# A nanobody interface on the molybdopterin synthase sulfur carrier subunit

The starting design is a nanobody (VHH) modelled against the molybdopterin synthase sulfur carrier subunit from Ovalentaria, which it meets with all three CDR loops and part of its framework. All structures and binding outcomes here are computed predictions, with no experiment behind them.

Target sequence: MCGSLGVRGAAPDERSVWWFFMTAQVLVLYFAKSAELTGRKEEELPDVPTPISSGDLWRLLLRRHPRLSALQHHVVLAVRQQYVAVGDQVVTLADGDEVAVVPPLSGG

Starting nanobody: ELQLVESGGGLVQAGGSLTVSCAASGFPIDLSPVGWSRQAPGKERELVAAIDALGITAYADTVKGRFTISRDNAKNTLYLQMNSLKPEDTAMYYCAKIWKRRGEYYDYWGQGTQVTVSG

Co-folded model of the target and the binder:
């Protein structure tokens, strides 16, 4: 990838609103029922906002995969292999970070 | 196979209004920062409006209060409503997908749609 702004055309304008959109490329891992509901074991999300609350992160995943709503009251996220309850906890993501969707064991 | 196709440009009188549209394919427009840039003859391209995955918007000072960015996720389409247009808003308007990797910002632009404000 190119310098401060990757362009398939004219040079970027660095003076503008760019500084408001910090994002990270994350690898989302889907376990158990979540893999079944999404149809995949993993997925790269290239532009996840950061910092982000775990609740907002869950809402992005729901928008991407609406069937995950079946898990919405019982799922836990793991960010860099540390469990984060879905809610107001704020996480800072870096490119290459892993986010796991960990559904409940009891329903299975 | 990312594609951004702008439309809706045209000639409008100063003080008038115009909405430009961008049909996106190859990515969901609600999972990445997207925006509108413009380039007037002899000037550098500038990003004038952007909206992120959470729906947070940002605007250049020159268009605040006059321009509104929005999107229709079902149509995978981005919009820019431009009100109170001024001759200095005359430019080619480009839809842009914006992302950041390893501290670097990247974007991709469509071919643009011309907006000309007379008077």
């Amino acid at each position: 990838m190119c310098g401060s702004l990757g362009v398939r055309g004219a040079a970027p304008d660095e003076r503008s609103v760019w500084w408001f959109f910090m994002t990270a490329q994350v690898l989302v891992l889907y376990f158990a029922k979540s893999a079944e509901l999404t149809g995949r074991k993993e997925e790269e999300l290239p532009d996840v906002p950061t910092p982000i609350s775990s609740g907002d992160l869950w809402r992005l995943l729901l928008r991407r995969h609406p069937r995950l709503s079946a898990l919405q009251h019982h799922v836990v996220l793991a960010v860099r292999q540390q469990y984060v309850a879905v809610g107001d906890q704020v996480v800072t993501l870096a490119d290459g970070d892993e986010v796991a969707v960990v559904p409940p064991l009891s329903g299975g | 196979e990312l594609q951004l196709v702008e439309s809706g440009g045209g000639l409008v009188q100063a003080g008038g209004s115009l909405t430009v549209s961008c049909a996106a394919s190859g990515f969901p427009i609600d999972l990445s920062p997207v925006g509108w840039s413009r380039q007037a003859p002899g000037k550098e391209r500038e990003l004038v409006a952007a909206i992120d995955a959470l729906g947070i918007t940002a605007y250049a000072d020159t268009v605040k209060g006059r321009f509104t960015i929005s999107r229709d996720n079902a149509k995978n389409t981005l919009y820019l409503q431009m009100n109170s247009l001024k001759p200095e808003d005359t430019a080619m308007y480009y839809c842009a997908k914006i992302w950041k990797r390893r501290g670097e910002y990247y974007d991709y632009w469509g071919q643009g749609t011309q907006v000309t404000v007379s008077g």

Numbering is sequential along each chain and follows no antibody scheme. CDR1 lies against target D47, R63 and R64. CDR2 spans two largely nonpolar target patches, one around F21 and the other around P49 and L60. CDR3 reaches target W18 and the target's N-terminal segment, and its K97 and R101 form salt bridges with target D47. All mutations are in the nanobody. Each design is built on and compared with the reference, the best design so far.

## CDR1 and its neighbouring loops

The first design combines L31R and D52E. L31 rests against target R64, and D52 against target F21. The variant is predicted to associate far less readily than the reference, and it has no reliable pose. An arginine beside target R63 and R64 may be repelled, but its effect cannot be separated from that of D52E.

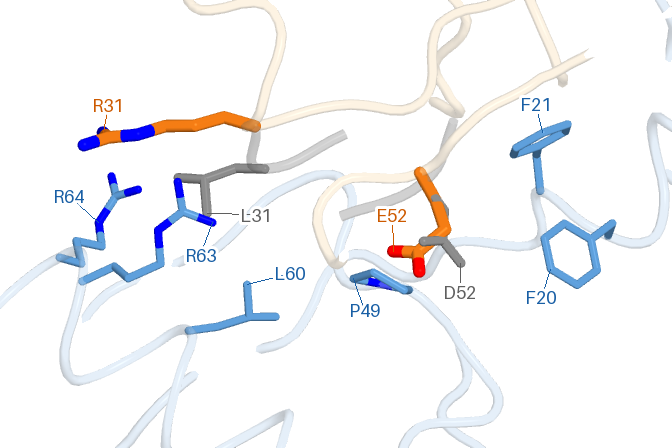
L31R and D52E near target F21, R63 and R64, with old side chains in gray, new ones in orange and target residues in blue. In every panel, a dashed line is a polar contact in that particular model; only those that persist from model to model count as bonds in the text.

D107G alters a CDR3 residue that touches target W18 and shares a backbone hydrogen bond with target G6. The variant is expected to bind about equally well, and the reference stays. G107 only grazes target G6, so the aspartate's contacts seem to contribute little.

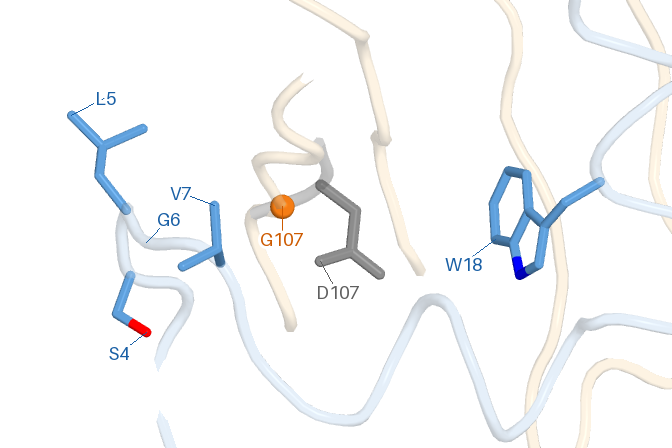
D107G beside target L5, G6, V7 and W18.

S32N and Y105N come together. S32 hydrogen-bonds to target D47, and Y105 lies against target W18. According to the prediction, the pair makes the nanobody far worse at holding the target. No dependable pose emerges, and disruption at either site could be responsible.

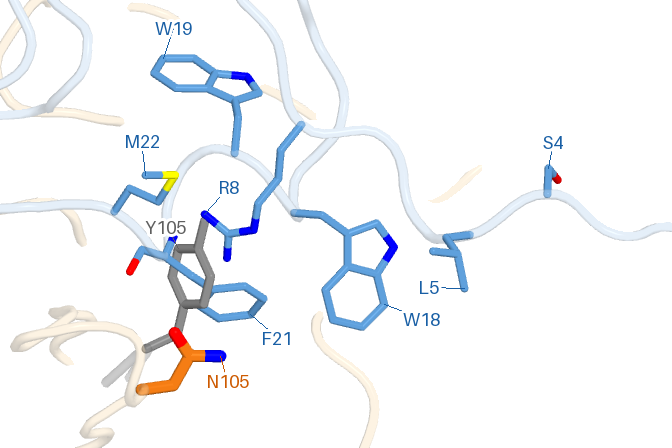
Y105N with target R8, W18, W19 and F21.

S32D changes only the serine that bonds to target D47. The model has this variant binding far worse than the reference, again without a trustworthy pose. The likely cause is a carboxylate facing another carboxylate, although the previous design leaves open that size also matters here.

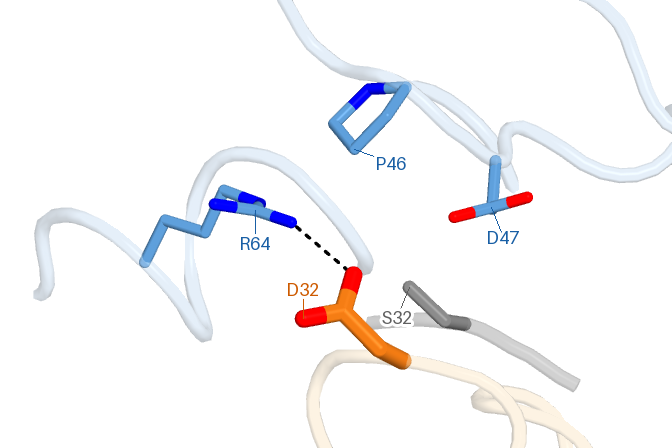
S32D near target P46, D47 and R64.

## CDR3 and the surface around target W18

W99I replaces a tryptophan that only brushes target T23 and D47. Predicted binding is higher, and this design becomes the reference. I99 makes just a glancing contact with target L5, while nanobody A58 loses its contact with target F20. These contacts do not explain the gain.

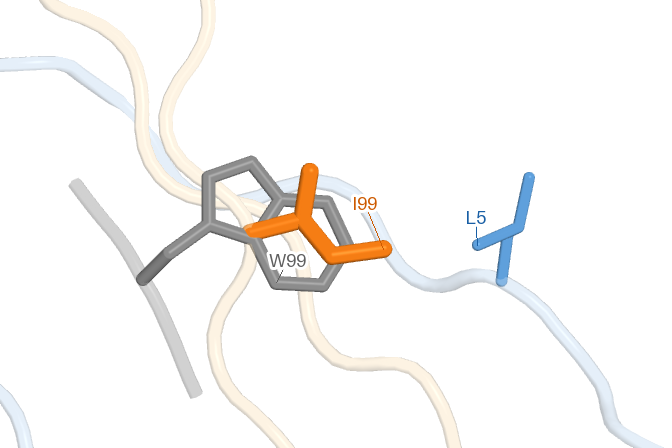
W99I near target L5, with the old binder laid onto the new pose.

K100F is paired with Y105F. In the current reference, K100 bonds to the backbone of target T23 and forms a salt bridge with target D95, while Y105 makes a backbone hydrogen bond with target R8. The variant is predicted to associate more readily, and both mutations are carried forward. F100 nestles among target P12, W19, F21 and M22, with a backbone bond to target T23. F105 meets target A11, P12 and W18. Covering this nonpolar surface plausibly outweighs the lost salt bridge, though neither mutation is tested alone.

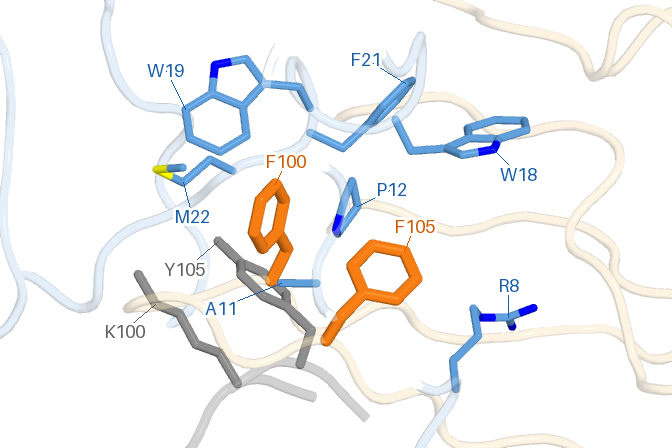
K100F and Y105F among target A11, P12, W18, W19, F21 and M22.

F105T exchanges the ring lying against target A11, P12 and W18 for a small polar side chain. The variant is expected to bind worse and is set aside. T105 makes a backbone hydrogen bond with target G9, and nanobody F100 shifts from target W19 to W18. The new bond apparently fails to repay the loss of the ring's nonpolar contacts.

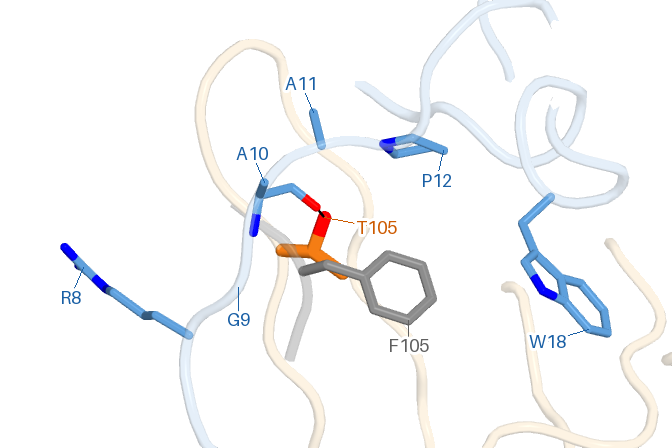
F105T beside target G9, A11, P12 and W18.

The next design combines L31F, E104Y and F105T. L31 touches target R64, E104 has no lasting contact, and F105 covers target A11, P12 and W18. According to the prediction, the set makes the nanobody better at holding the target, and all three mutations enter the reference. F31 spreads across target L60, R63 and R64, and Y104 lies against target R8. T105 hydrogen-bonds to the backbone of target G9 and A10 and touches A11. Because F105T alone is unfavorable, the gain probably comes from one or both new rings, whose flat faces suit arginine side chains.

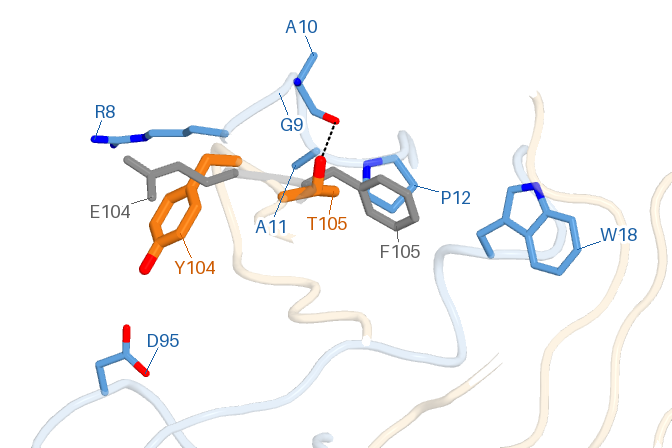
E104Y and F105T with target R8, G9, A10, A11 and W18.

## The target's arginine pair and N-terminal segment

F31D puts an acid in place of the ring that spans target L60, R63 and R64. The model has this variant binding far worse than the reference. D31 forms a salt bridge with target R64, but the broader contact disappears, and nanobody F100, R101 and Y104 each lose contact with part of the target. This site appears to favor a large nonpolar surface over a complementary charge.

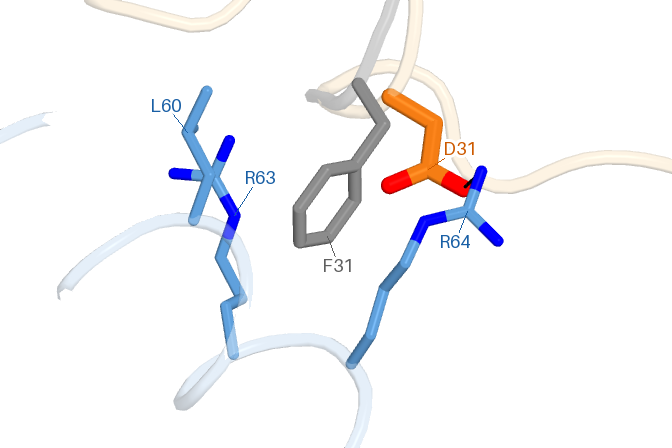
F31D facing target L60, R63 and R64.

A53V, F100I and D107E are made together. The backbones of A53 and D107 bond to target R63 and V7, respectively, and F100 sits among target P12, W18, F21 and M22. Predicted binding is far lower. I100 keeps the same partners as the ring, V53 adds contacts with target P49 and L60, and the backbone bond of E107 moves to target G6. Elsewhere, nanobody K97 loses its salt bridge to target D47, and L54 loses target I52. Those indirect losses may explain the drop, but no single mutation can be blamed.

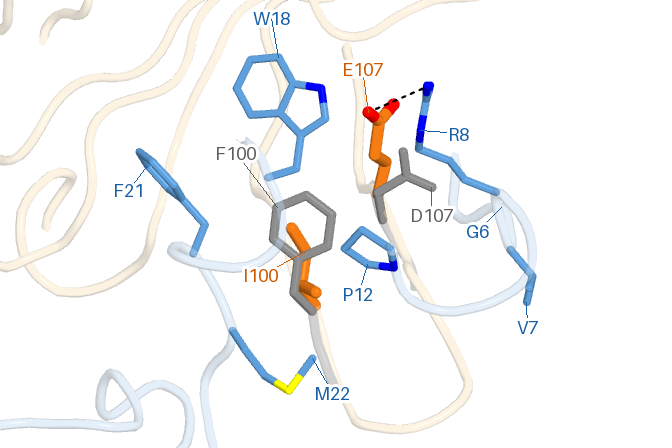
F100I and D107E with target G6, V7, P12, W18, F21 and M22.

I99W and T105Y restore two starting residues. I99 scarcely reaches target D47, while T105 engages target G9, A10 and A11. The variant is predicted to associate less readily than the reference. W99 contacts target L5, and Y105 lies against target R8 and A10, with its backbone bond moved to R8. Nanobody R101 no longer rests on target T23 and A24. The result agrees with the earlier preference for isoleucine at position 99, although T105Y may contribute.

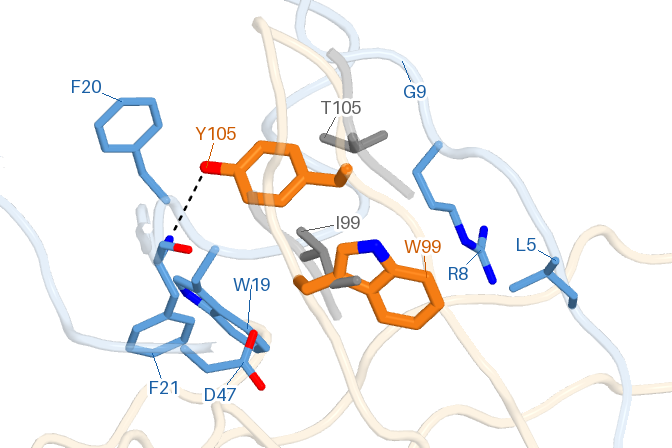
I99W and T105Y with target L5, R8, G9 and D47.

## CDR2 and the middle of CDR3

D52L, T57V and Y106N form one design. D52 touches target F21, T57 only skims it, and Y106 lies along target G6, V7 and R8. The variant is expected to bind far worse, and the model cannot place it with confidence. Losing the tyrosine's contacts is one plausible cause. Both designs that alter D52 also fare badly, but neither isolates that position.

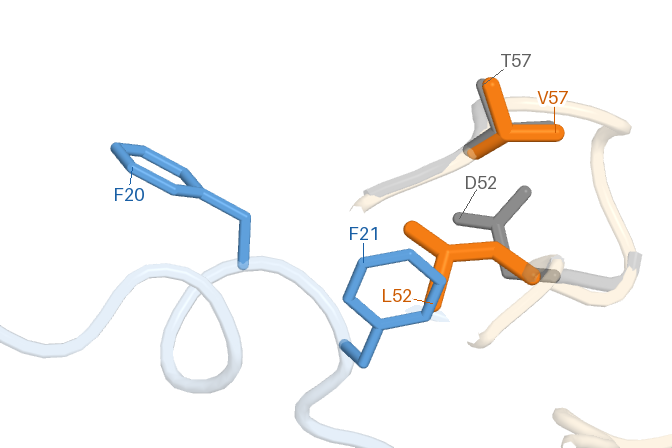
D52L and T57V near target F20 and F21, with the variant laid onto the earlier design's pose.

Another design carries L54I, R101V and G103W. L54 contacts target P49, I52, D56 and L60, and G103 lightly touches target A11. R101 forms salt bridges with target D47 and D95 and hydrogen bonds with target T23 and the P46 backbone. According to the prediction, these mutations make the nanobody far worse at holding the target. There is no reliable pose to inspect. Valine cannot reproduce the arginine's polar network, though altered branching at 54 or added bulk at 103 could also matter.

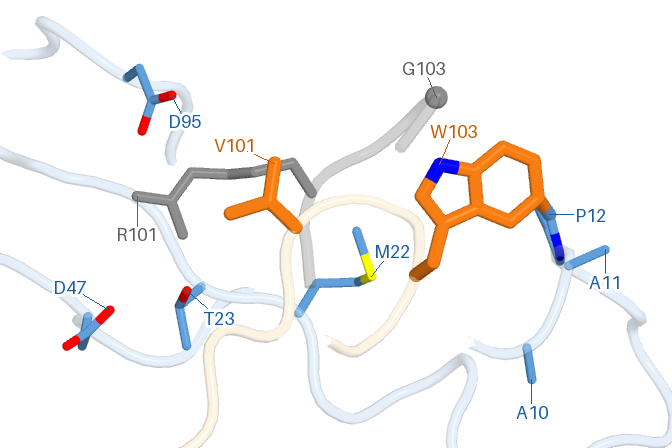
R101V and G103W with target A11, T23, D47 and D95.

I56L is paired with R101Y. I56 sits at the edge of target F21, while R101 links target T23, P46, D47 and D95. The model has this variant binding far worse than the reference. L56 remains peripheral, and Y101 finds no stable partner. Neighbouring F100 also loses its hydrogen bonds to target T23 and its contact with target P12, suggesting that the arginine helps hold the loop in place.

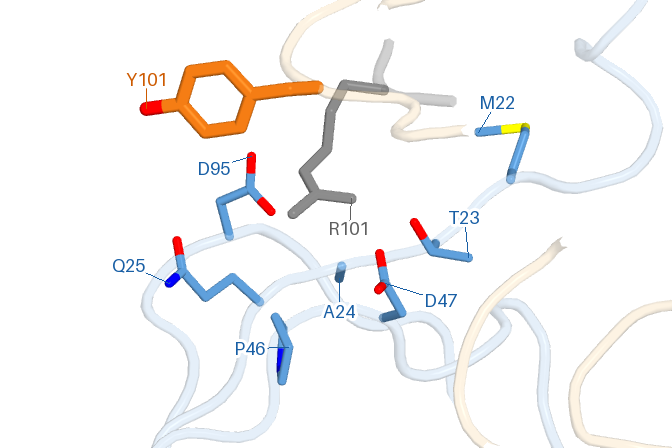
R101Y near target T23, A24, P46, D47 and D95.

I56L alone changes just the residue at the edge of target F21. Predicted binding is about level, and the mutation is not kept. L56 now rests against target F20 and F21 without evident benefit. This neutral result points to R101Y as the cause of the preceding large loss.

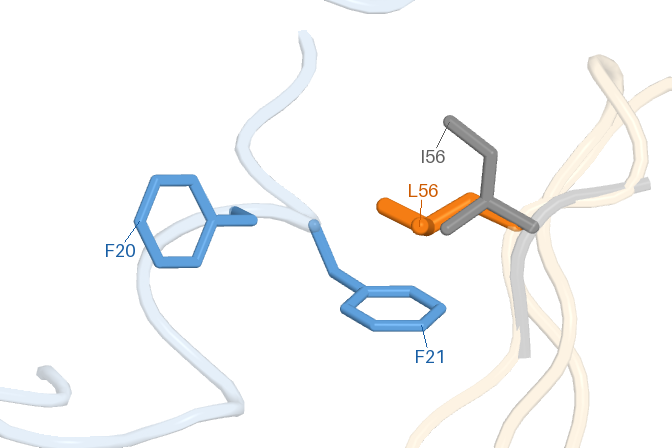
I56L beside target F20 and F21.

A53V alone enlarges a residue whose backbone bonds to target R63. The variant is predicted to associate less readily than the reference. V53 keeps that bond and reaches target P49 and L60, but nanobody L54 again loses target I52, so the valine may displace its neighbour. The drop is smaller than when F100I and D107E accompany it, implying a further cost from one or both of those mutations.

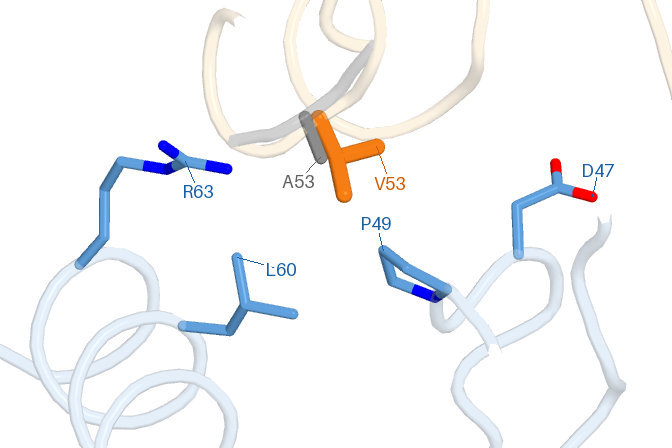
A53V near target P49, L60 and R63.

## The interface as a whole

The best design carries L31F, W99I, K100F, E104Y and Y105T. It is predicted to bind far better than the starting nanobody, and its interface is modelled with moderate confidence.

Final nanobody: ELQLVESGGGLVQAGGSLTVSCAASGFPIDFSPVGWSRQAPGKERELVAAIDALGITAYADTVKGRFTISRDNAKNTLYLQMNSLKPEDTAMYYCAKIIFRRGYTYDYWGQGTQVTVSG

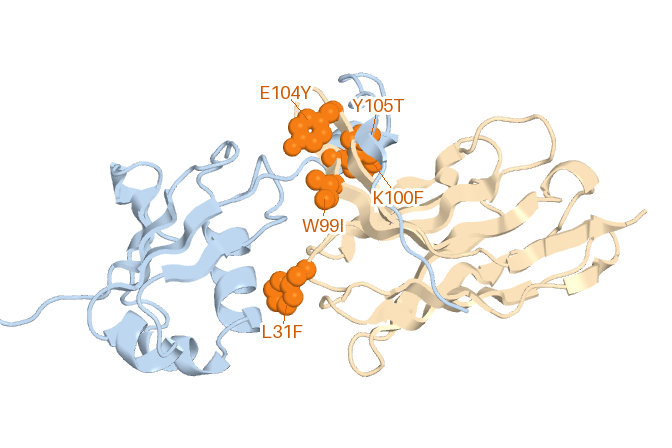
The whole final complex, with the target in pale blue, the nanobody in pale orange and side chains that differ from the start as orange spheres.

The predictions favor aromatic side chains at nanobody position 31, against target L60, R63 and R64; at 100, against target P12, W18, F21 and M22; and at 104, against target R8. Each arrives with other mutations, so their individual shares are uncertain. At 105, phenylalanine beats threonine in the only direct comparison, even though the best design carries threonine. Isoleucine is preferred to tryptophan at 99, and alanine to valine at 53.

Around target D47, the predictions favor keeping serine at 32 and arginine at 101, which also reaches target D95. They tolerate leucine at 56 and, in the starting design, glycine at 107. They argue against aspartate at 31 or 32 and against replacing R101, and they give more tentative grounds for leaving nanobody D52, L54 and Y106 unchanged.